# Mutating a helical minibinder against YhcF

The target is YhcF, a DNA-binding transcriptional regulator of the GntR family from the Terrabacteria group. The site spans two helices, the loop between them and the N-terminus.

Target sequence: MIDDAKPLFTQIAEKVEDSILNGTLPELSRAPSTNELASFYSINPATAAKGINRLVDKGVLEKRRGIGMFVTEGARALLINEHRTTFSENFISPLLGEANRLGLGSKDVIALIEERSRELHLTTALDPTAAKG

Starting binder sequence: SSKKKIKKVKKKFKKLKKYIKKNPGPDFVYVPLFFLGLLYIEFKKVAVEGGLEEEKEAKELEKEFQKWFKKLKKRAKEVEEEEEEEEED

The two are predicted to dock like this:
């Protein structure tokens, strides 16, 4: 799904990363090429390349000359570590900014997180298709 | 319009089916699954936003998606089982 709030090349990179993290694209397996992504999204190859090149530069993907694009060994661990770092910047910082605007202190935010966490756990635990999958 | 977007999804799906047929080897299972998943999400968004979920064309397309997910997931499992057997043997 394309979200207008982020640059397209970032969204493309995130979709590939998500697939590596959830196992849809296993390590050492073939990954989507720049041209395949450009064709799927009906976009300029340069835009698709920008997204893919970030993954290559990070060591998550590697291009094997004349063969194709592949997920590197250890890619999942690299992504987990990076996502932990970006989690704070992307989610905790905006949360704290909004909390500050609303006059909520750290203890208030923590209490809300714990309450919401219990609600989501209960909802997820009661989903019979998720429990059996 | 929503009907034009559905036609676009169908066109992409046709291309994906050709890609799968052209690349029958075990190395070409996960990339098609990746794209099929993305295309399915696009289809569902378009169908919901356009109010088309109850139309015959949308229902038939849903069944086609599920059929191909089943095919590719079965191939992926077979690839994984074959790799495990080679390591043991």
């Amino acid at each position: 799904m394309i979200d207008d709030a982020k640059p397209l090349f970032t969204q493309i990179a995130e979709k590939v990363e998500d697939s590596i993290l959830n196992g849809t694209l296993p390590e050492l397996s073939r990954a989507p090429s720049t041209n395949e992504l450009a064709s799927f999204y009906s976009i300029n190859p340069a835009t698709a390349a920008k997204g893919i090149n970030r993954l290559v530069d990070k060591g998550v993907l590697e291009k094997r000359r004349g063969i194709g694009m592949f997920v590197t060994e250890g890619a999942r661990a690299l992504l987990i570590n990076e996502h932990r770092t970006t989690f704070s910047e992307n989610f905790i910082s905006p949360l704290l900014g909004e909390a500050n605007r609303l006059g909520l202190g750290s203890k208030d935010v923590i209490a809300l997180i714990e309450e919401r966490s219990r609600e989501l756990h209960l909802t997820t635990a009661l989903d019979p298709t998720a429990a059996k999958g | 319009s929503s009907k034009k977007k559905i036609k676009k999804v169908k066109k992409k799906f046709k291309k994906l089916k050709k890609y799968i047929k052209k690349n029958p080897g075990p190395d070409f299972v996960y990339v098609p699954l990746f794209f099929l998943g993305l295309l399915y999400i696009e289809f569902k968004k378009v169908a919901v936003e356009g109010g088309l979920e109850e139309e015959k064309e949308a229902k038939e397309l849903e069944k086609e998606f599920q059929k191909w997910f089943k095919k590719l997931k079965k191939r992926a499992k077979e690839v994984e089982e074959e790799e495990e057997e080679e390591e043991e043997d």

The 89-residue minibinder meets this site mainly through its second helix. All structures and binding outcomes here come from computation, not experiment. Every mutation is in the binder, and each candidate is built from and compared with the working design, the best so far.

## 1. Gly37→Tyr and Ile41→Asp

In helix 2, Gly37 has no steady target contact, while Ile41 lies against target Met1. The candidate outperforms the starting design in silico and becomes the working design. Tyr37 reaches target Thr24, and Asp41 lets go of Met1. The ring may add useful surface where glycine offers none, although the two effects cannot be separated.

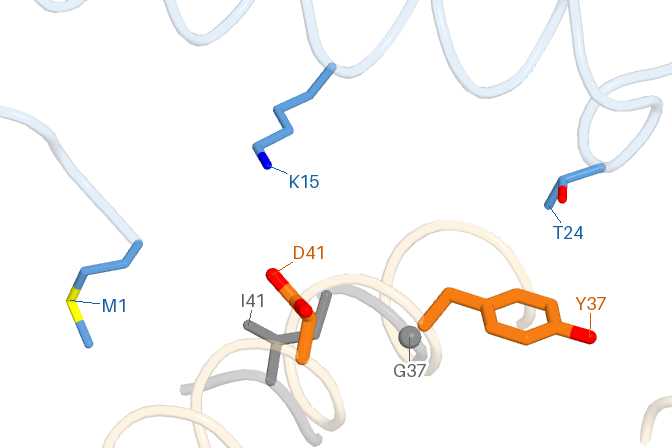
Gly37→Tyr and Ile41→Asp with target Met1, Lys15 and Thr24; old side chains are gray, new ones orange and target residues blue. Dashes in these pictures mark polar contacts in a single prediction; a bond that most other predictions lack is treated as absent in the text.

## 2. Val31→Tyr and Val46→Phe

Val31 nestles against target Arg30, Ala31 and Pro32, whereas Val46 only grazes target Met1. These helix 2 mutations are predicted to be strongly deleterious. No reliable bound structure emerges, so the new contacts are unknown. One possibility is that tyrosine is too large for the space beside the target's loop.

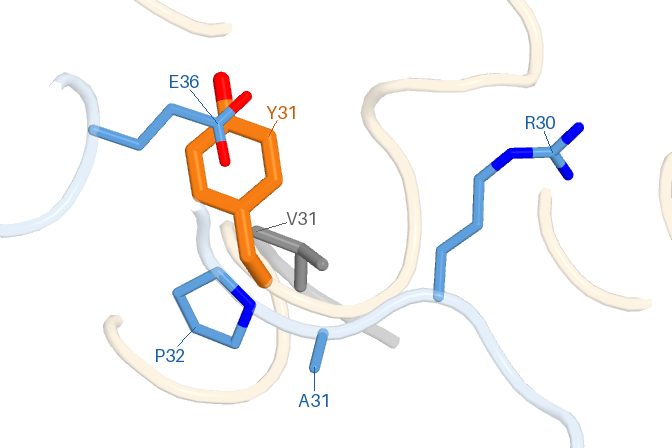
Val31→Tyr with target Arg30, Ala31, Pro32 and Glu36.

## 3. Phe34→Glu and Lys45→Leu

Phe34, in helix 2, fills a largely nonpolar hollow formed by target Lys15, Val16, Ser19, Leu25, Pro32 and Leu37. Lys45 brushes target Met1. The pair is expected to hurt badly, and the binder cannot be placed with confidence. Burying a carboxylate where an aromatic ring sat is the likelier problem, since the charge would have to shed its water.

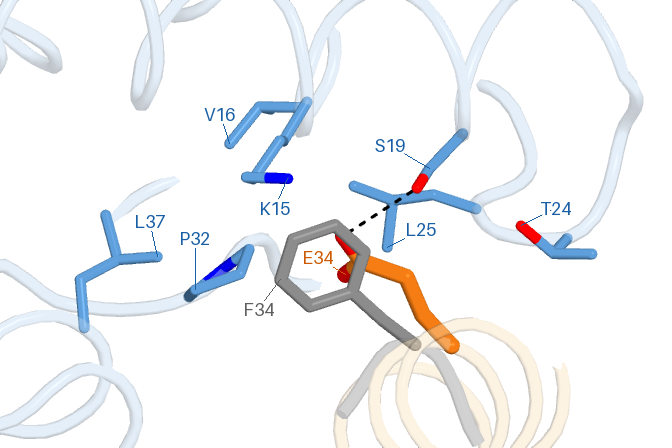
Phe34→Glu with target Val16, Leu25, Pro32 and Leu37.

## 4. Tyr30→Leu and Phe35→Asp

Also in helix 2, Tyr30 rests on target Pro26 and Ser29, and Phe35 covers target Pro32, Glu36, Leu37 and Phe40. This candidate underperforms severely in silico, with no dependable binding geometry. Both rings are gone, and aspartate would bring negative charge to a mostly nonpolar patch beside target Glu36. Either change could contribute.

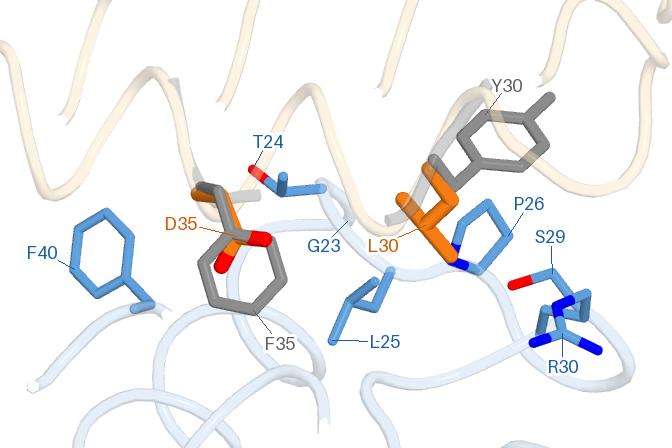
Tyr30→Leu and Phe35→Asp, overlaid on the earlier design's pose, with target Pro26, Ser29 and Phe40.

## 5. Phe34→Leu and Phe35→His

These neighboring phenylalanines span the site from target Val16 to Phe40. Replacing both is predicted to be highly deleterious, and the arrangement of the complex becomes uncertain. Leucine keeps hydrophobicity without the flat ring, while histidine keeps a ring but is smaller and more polar. Together, these partial likenesses appear insufficient.

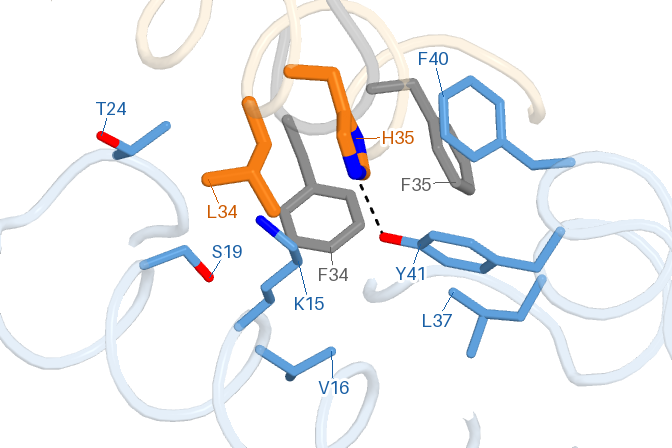
Phe34→Leu and Phe35→His with target Val16, Leu37 and Phe40.

## 6. Lys12→Arg, Phe28→Met, Leu38→Val and Lys45→Glu

Lys12, in helix 1, skims target Phe40. In helix 2, Phe28 leans on target Arg30, Leu38 meets target Lys15 and Phe40, and Lys45 lightly touches target Met1. The combination is expected to help, and all four mutations enter the working design.

Glu45 now lies against Met1 and hydrogen-bonds to its backbone. Arg12 still skims Phe40, Met28 only brushes target Arg30 and Glu36, and Val38 keeps Phe40 but loses Lys15. The new hydrogen bond is a plausible benefit, though no mutation is tested alone.

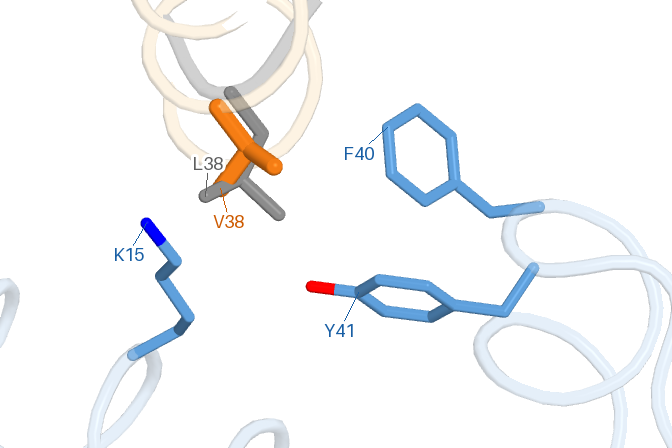
Leu38→Val with target Lys15, Phe40 and Tyr41.

## 7. Arg12→Gly and Glu45→Val

Arg12 sits at the edge of target Phe40, and Glu45 holds the backbone of target Met1. In silico, the candidate underperforms the working design. Val45 still touches Met1 but has no side-chain group for hydrogen bonding, and Gly12 makes no steady contact. Binder Val38 gains target Tyr41, apparently without making up the difference. Glycine may also loosen helix 1.

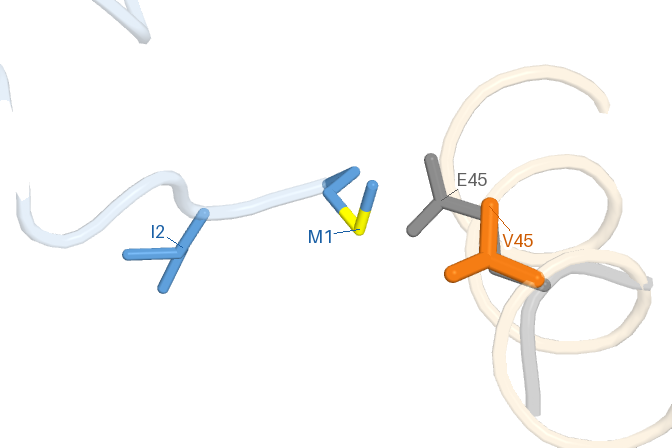
Glu45→Val with target Met1 and Ile2.

## 8. Val31→Ile and Leu39→Ala

Val31 fits against target Arg30, Ala31 and Pro32, and Leu39, further along helix 2, flanks target Phe40. The mutations are expected to hurt considerably. Yet both new residues keep the same partners, and binder Arg12 gains hydrogen bonds to the backbone of target Phe40 and Tyr41. The contacts do not explain the loss; crowding by isoleucine or thinner coverage by alanine is possible.

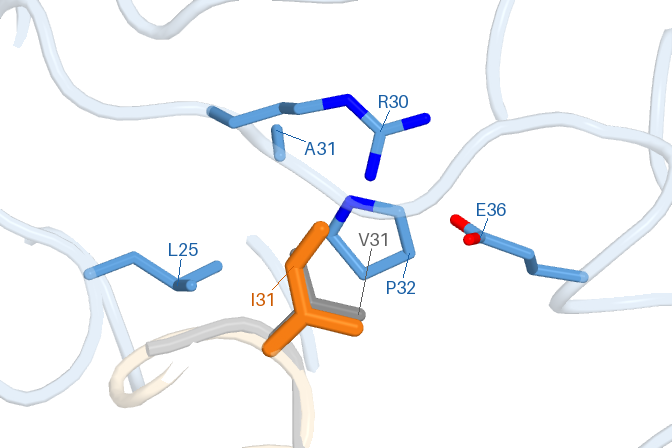
Val31→Ile with target Arg30, Ala31 and Pro32.

## 9. Phe35→Val and Tyr37→Phe

Phe35 bridges target Pro32, Glu36, Leu37 and Phe40, while Tyr37 lies on target Thr24. The predicted effect is strongly deleterious, with no trustworthy model of the complex. Position 37 loses only a hydroxyl, so suspicion falls mainly on Val35, which is probably too short to cover the same patch.

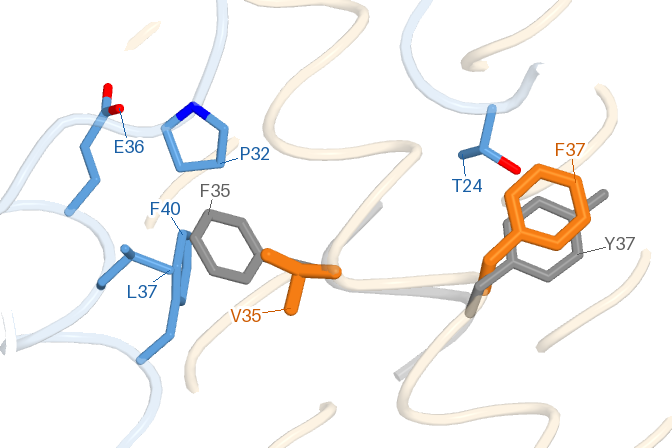
Phe35→Val and Tyr37→Phe with target Thr24, Pro32, Leu37 and Phe40.

## 10. Arg12→Gln and Phe34→Ala

Arg12 has a glancing contact with target Phe40, and Phe34 occupies the hollow around target Val16 and Leu25. This candidate underperforms by a wide margin in silico. Ala34 retains only Leu25, and binder Leu39 loses Phe40. Gln12 hydrogen-bonds to the Phe40 backbone, binder Lys15 hydrogen-bonds to target Ser42, and binder Val38 reaches target Tyr41. These peripheral gains seem unable to offset an emptied hollow.

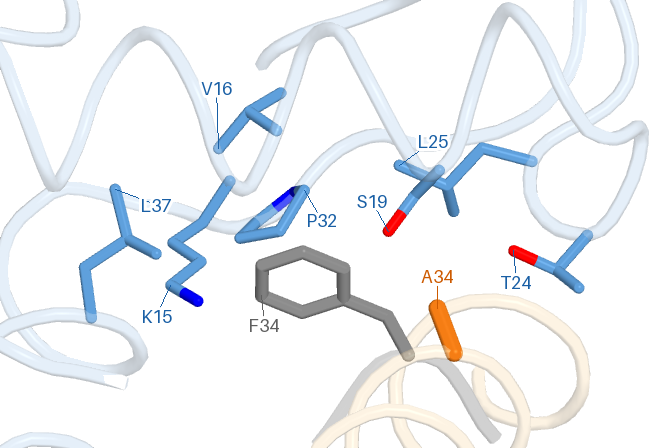
Phe34→Ala with target Val16, Leu25, Pro32 and Leu37.

## 11. Leu39→Phe and Glu42→Met

Leu39 borders target Phe40, and Glu42, a turn further along, just reaches target Tyr41. The pair is predicted to be neutral, so the working design stands. Phe39 keeps the Phe40 contact, and Met42 settles against Tyr41. Binder Lys15, Leu16 and Tyr19 gain contact with Phe40 as binder Val38 loses it. This edge seems to accommodate added bulk by rearranging, without net gain.

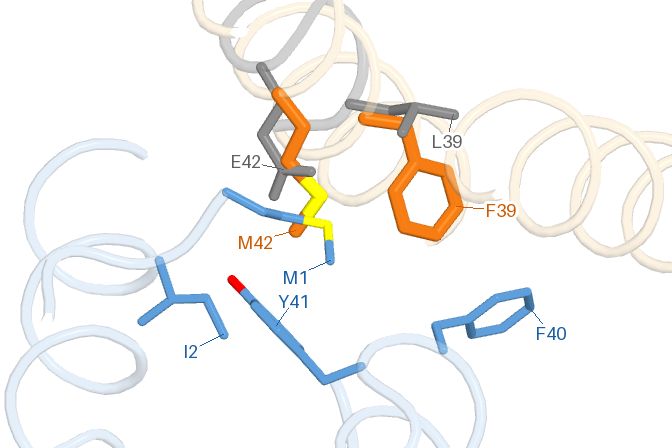
Leu39→Phe and Glu42→Met with target Met1, Phe40 and Tyr41.

## 12. Val31→Met and Glu45→Phe

Val31 adjoins target Arg30, Ala31 and Pro32, and Glu45 hydrogen-bonds to target Met1. Changing both is expected to hurt substantially. Met31 keeps Ala31 and Pro32 but trades Arg30 for target Glu36, while Phe45 touches Met1 without the hydrogen bond. The longer chain at position 31 may fit the loop poorly, adding to any cost at position 45.

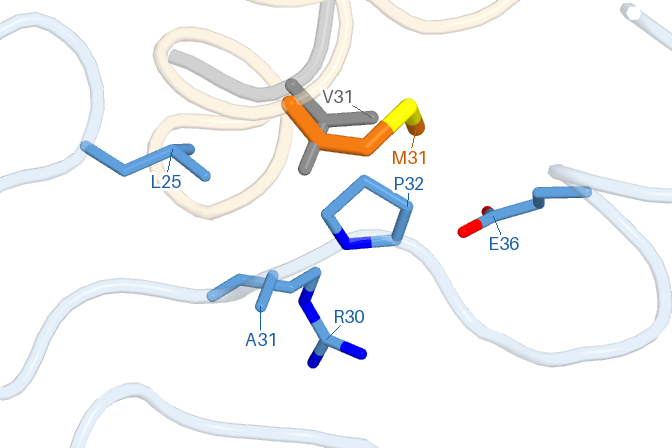
Val31→Met with target Arg30, Ala31, Pro32 and Glu36.

## 13. Phe34→Tyr and Val38→Ile

Phe34 sits in the target's hollow, and Val38 abuts target Phe40. The candidate is predicted to be deleterious, though less so than the earlier ones altering Phe34. Tyr34 keeps target Val16, Ser19, Leu25 and Pro32 but loses Lys15 and Leu37. Ile38 stays on Phe40, whose backbone gains a hydrogen bond from binder Arg12. The ring probably preserves much of the fit, with its hydroxyl awkward to accommodate.

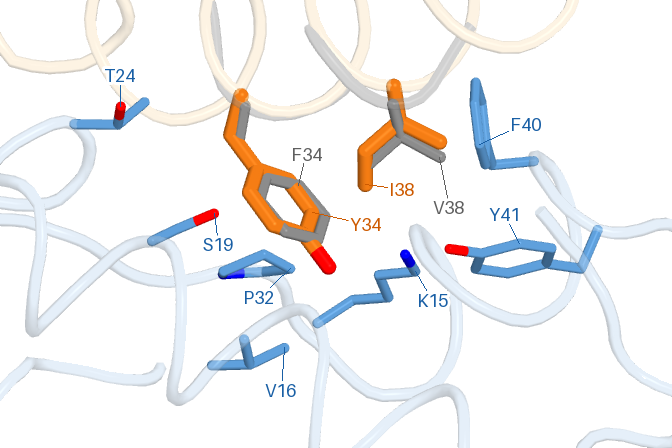
Phe34→Tyr and Val38→Ile with target Val16, Ser19, Pro32 and Phe40.

## 14. Val31→Trp, Val38→Ile, Glu42→Met and Glu45→Leu

Val31 meets the target's loop at Arg30, Ala31 and Pro32. Val38 touches target Phe40, Glu42 grazes target Tyr41, and Glu45 bonds to target Met1. The candidate underperforms drastically in silico and yields no credible bound arrangement. Ile38 and Met42 have each appeared in complexes that held together, making the bulky Trp31 a leading suspect, though Leu45 may contribute.

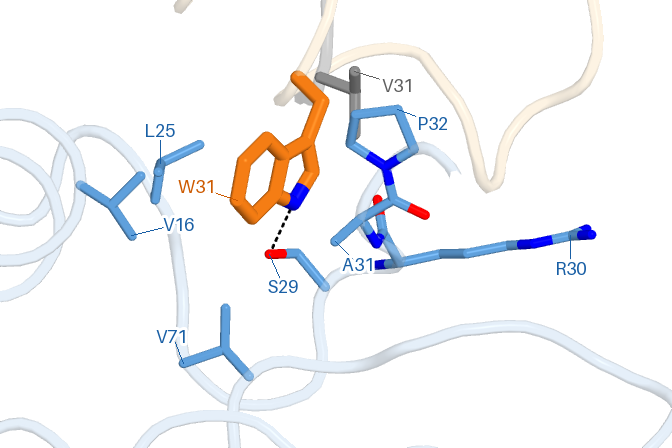
Val31→Trp with target Leu25, Arg30, Ala31 and Pro32.

## 15. Pro32→His and Glu83→Lys

Neither binder Pro32, in helix 2, nor Glu83, in helix 3, has a steady target contact. The mutations are predicted to be beneficial, and both join the working design. The new residues also stay clear of the target, although binder Arg12 gains a hydrogen bond to the backbone of target Phe40. Any effect is probably indirect: replacing proline, which lacks a backbone NH, may steady the helix carrying Val31, Phe34 and Phe35.

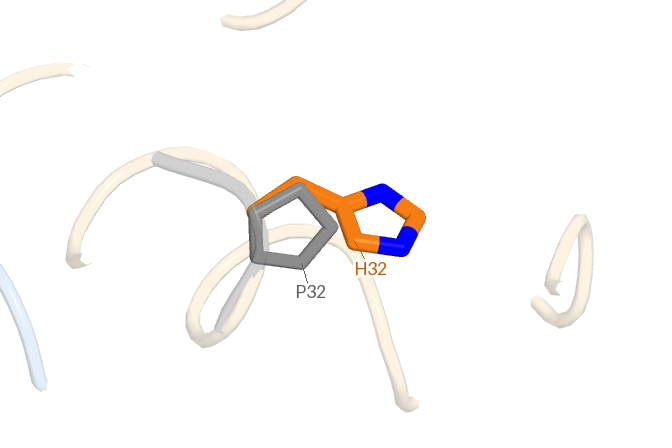
Pro32→His, with no target residue close enough to be drawn.

## 16. Phe35→Leu and Gln66→Asn

Phe35 lies across target Pro32, Glu36, Leu37 and Phe40, while Gln66, in helix 3, has no steady partner on the target. This pair is expected to hurt. Leu35 keeps only Phe40, and Asn66 makes no lasting contact. Leucine seems to preserve some nonpolar contact while lacking the ring's reach.

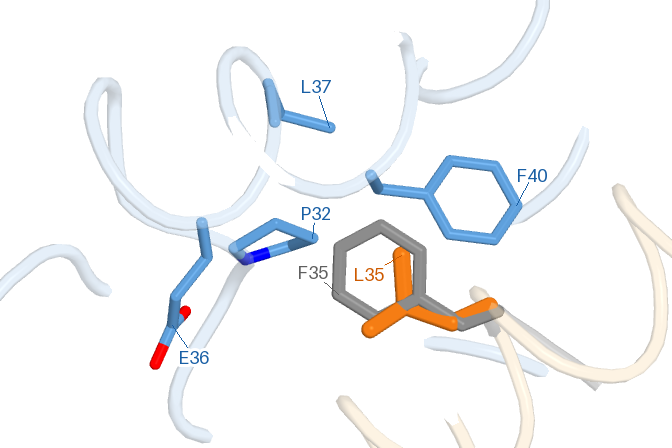
Phe35→Leu with target Pro32, Glu36, Leu37 and Phe40.

## 17. Phe34→Val and Phe69→Met

Phe34 fills the hollow lined by target Val16, Leu25 and Leu37, and Phe69, in helix 3, has no steady target contact. In silico, the candidate underperforms heavily. Val34 reaches only target Lys15, Val16 and Pro32, and Met69 stays off the interface. The binder shifts: its Lys15 and Leu16 move onto target Phe40, with Lys15 hydrogen-bonding to the backbone, while Arg12 loses its hydrogen bond and Tyr19 leaves target Glu36. An underfilled hollow probably permits the slip, though Met69 could also disturb the binder's fold.

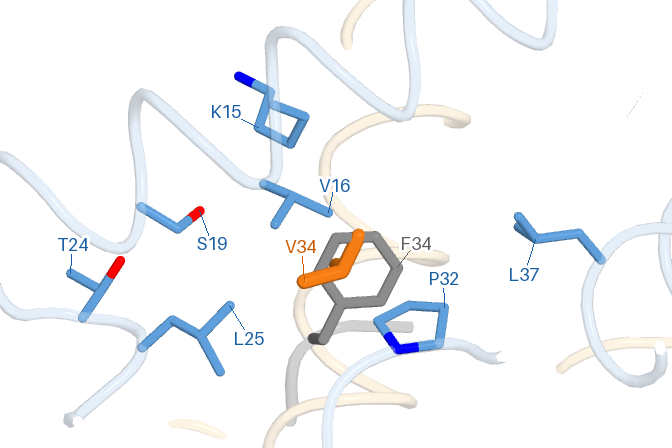
Phe34→Val with target Lys15, Val16, Leu25 and Pro32.

## What the target wants

The best design overall is candidate 15, which combines the mutations of candidates 1, 6 and 15. It far outperforms the starting design in silico, and its interface is predicted with confidence.

Final binder sequence: SSKKKIKKVKKRFKKLKKYIKKNPGPDMVYVHLFFLYVLYDEFKEVAVEGGLEEEKEAKELEKEFQKWFKKLKKRAKEVEEEKEEEEED

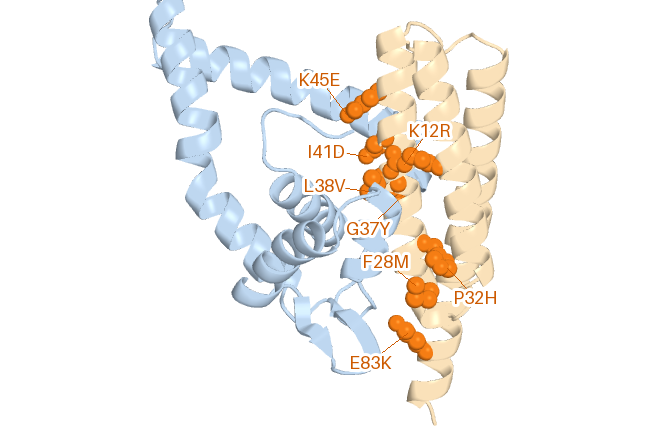
The final complex, with the target pale blue, the binder pale orange and side chains that differ from the start as orange spheres.

The predictions favor a nonpolar center on binder helix 2: phenylalanine at 34 to fill the hollow, phenylalanine at 35 to span target Pro32 to Phe40, and a compact valine at 31 against the loop. Every candidate altering one of these fares worse, although each also carries other mutations. Around them, binder Tyr30 covers target Pro26 and Ser29, Tyr37 meets target Thr24, and the hydrophobic Val38 and Leu39 flank target Phe40.

At the rim, the final model favors polar side chains. Binder Arg12 and Lys15 hydrogen-bond to the backbone of target Phe40 and Ser39, respectively, and Tyr19 to target Glu36. Binder Asp27 forms a salt bridge with target Arg30, which Met28 also touches. Glu45 is retained, but its bond to target Met1 is not evident in this model, where binder Glu42 contacts that residue.

The predictions argue against larger side chains at 31, smaller or more polar ones at 34 and 35, and possibly proline at 32. Extra hydrogen bonds at the rim are not expected to rescue a poorly filled center.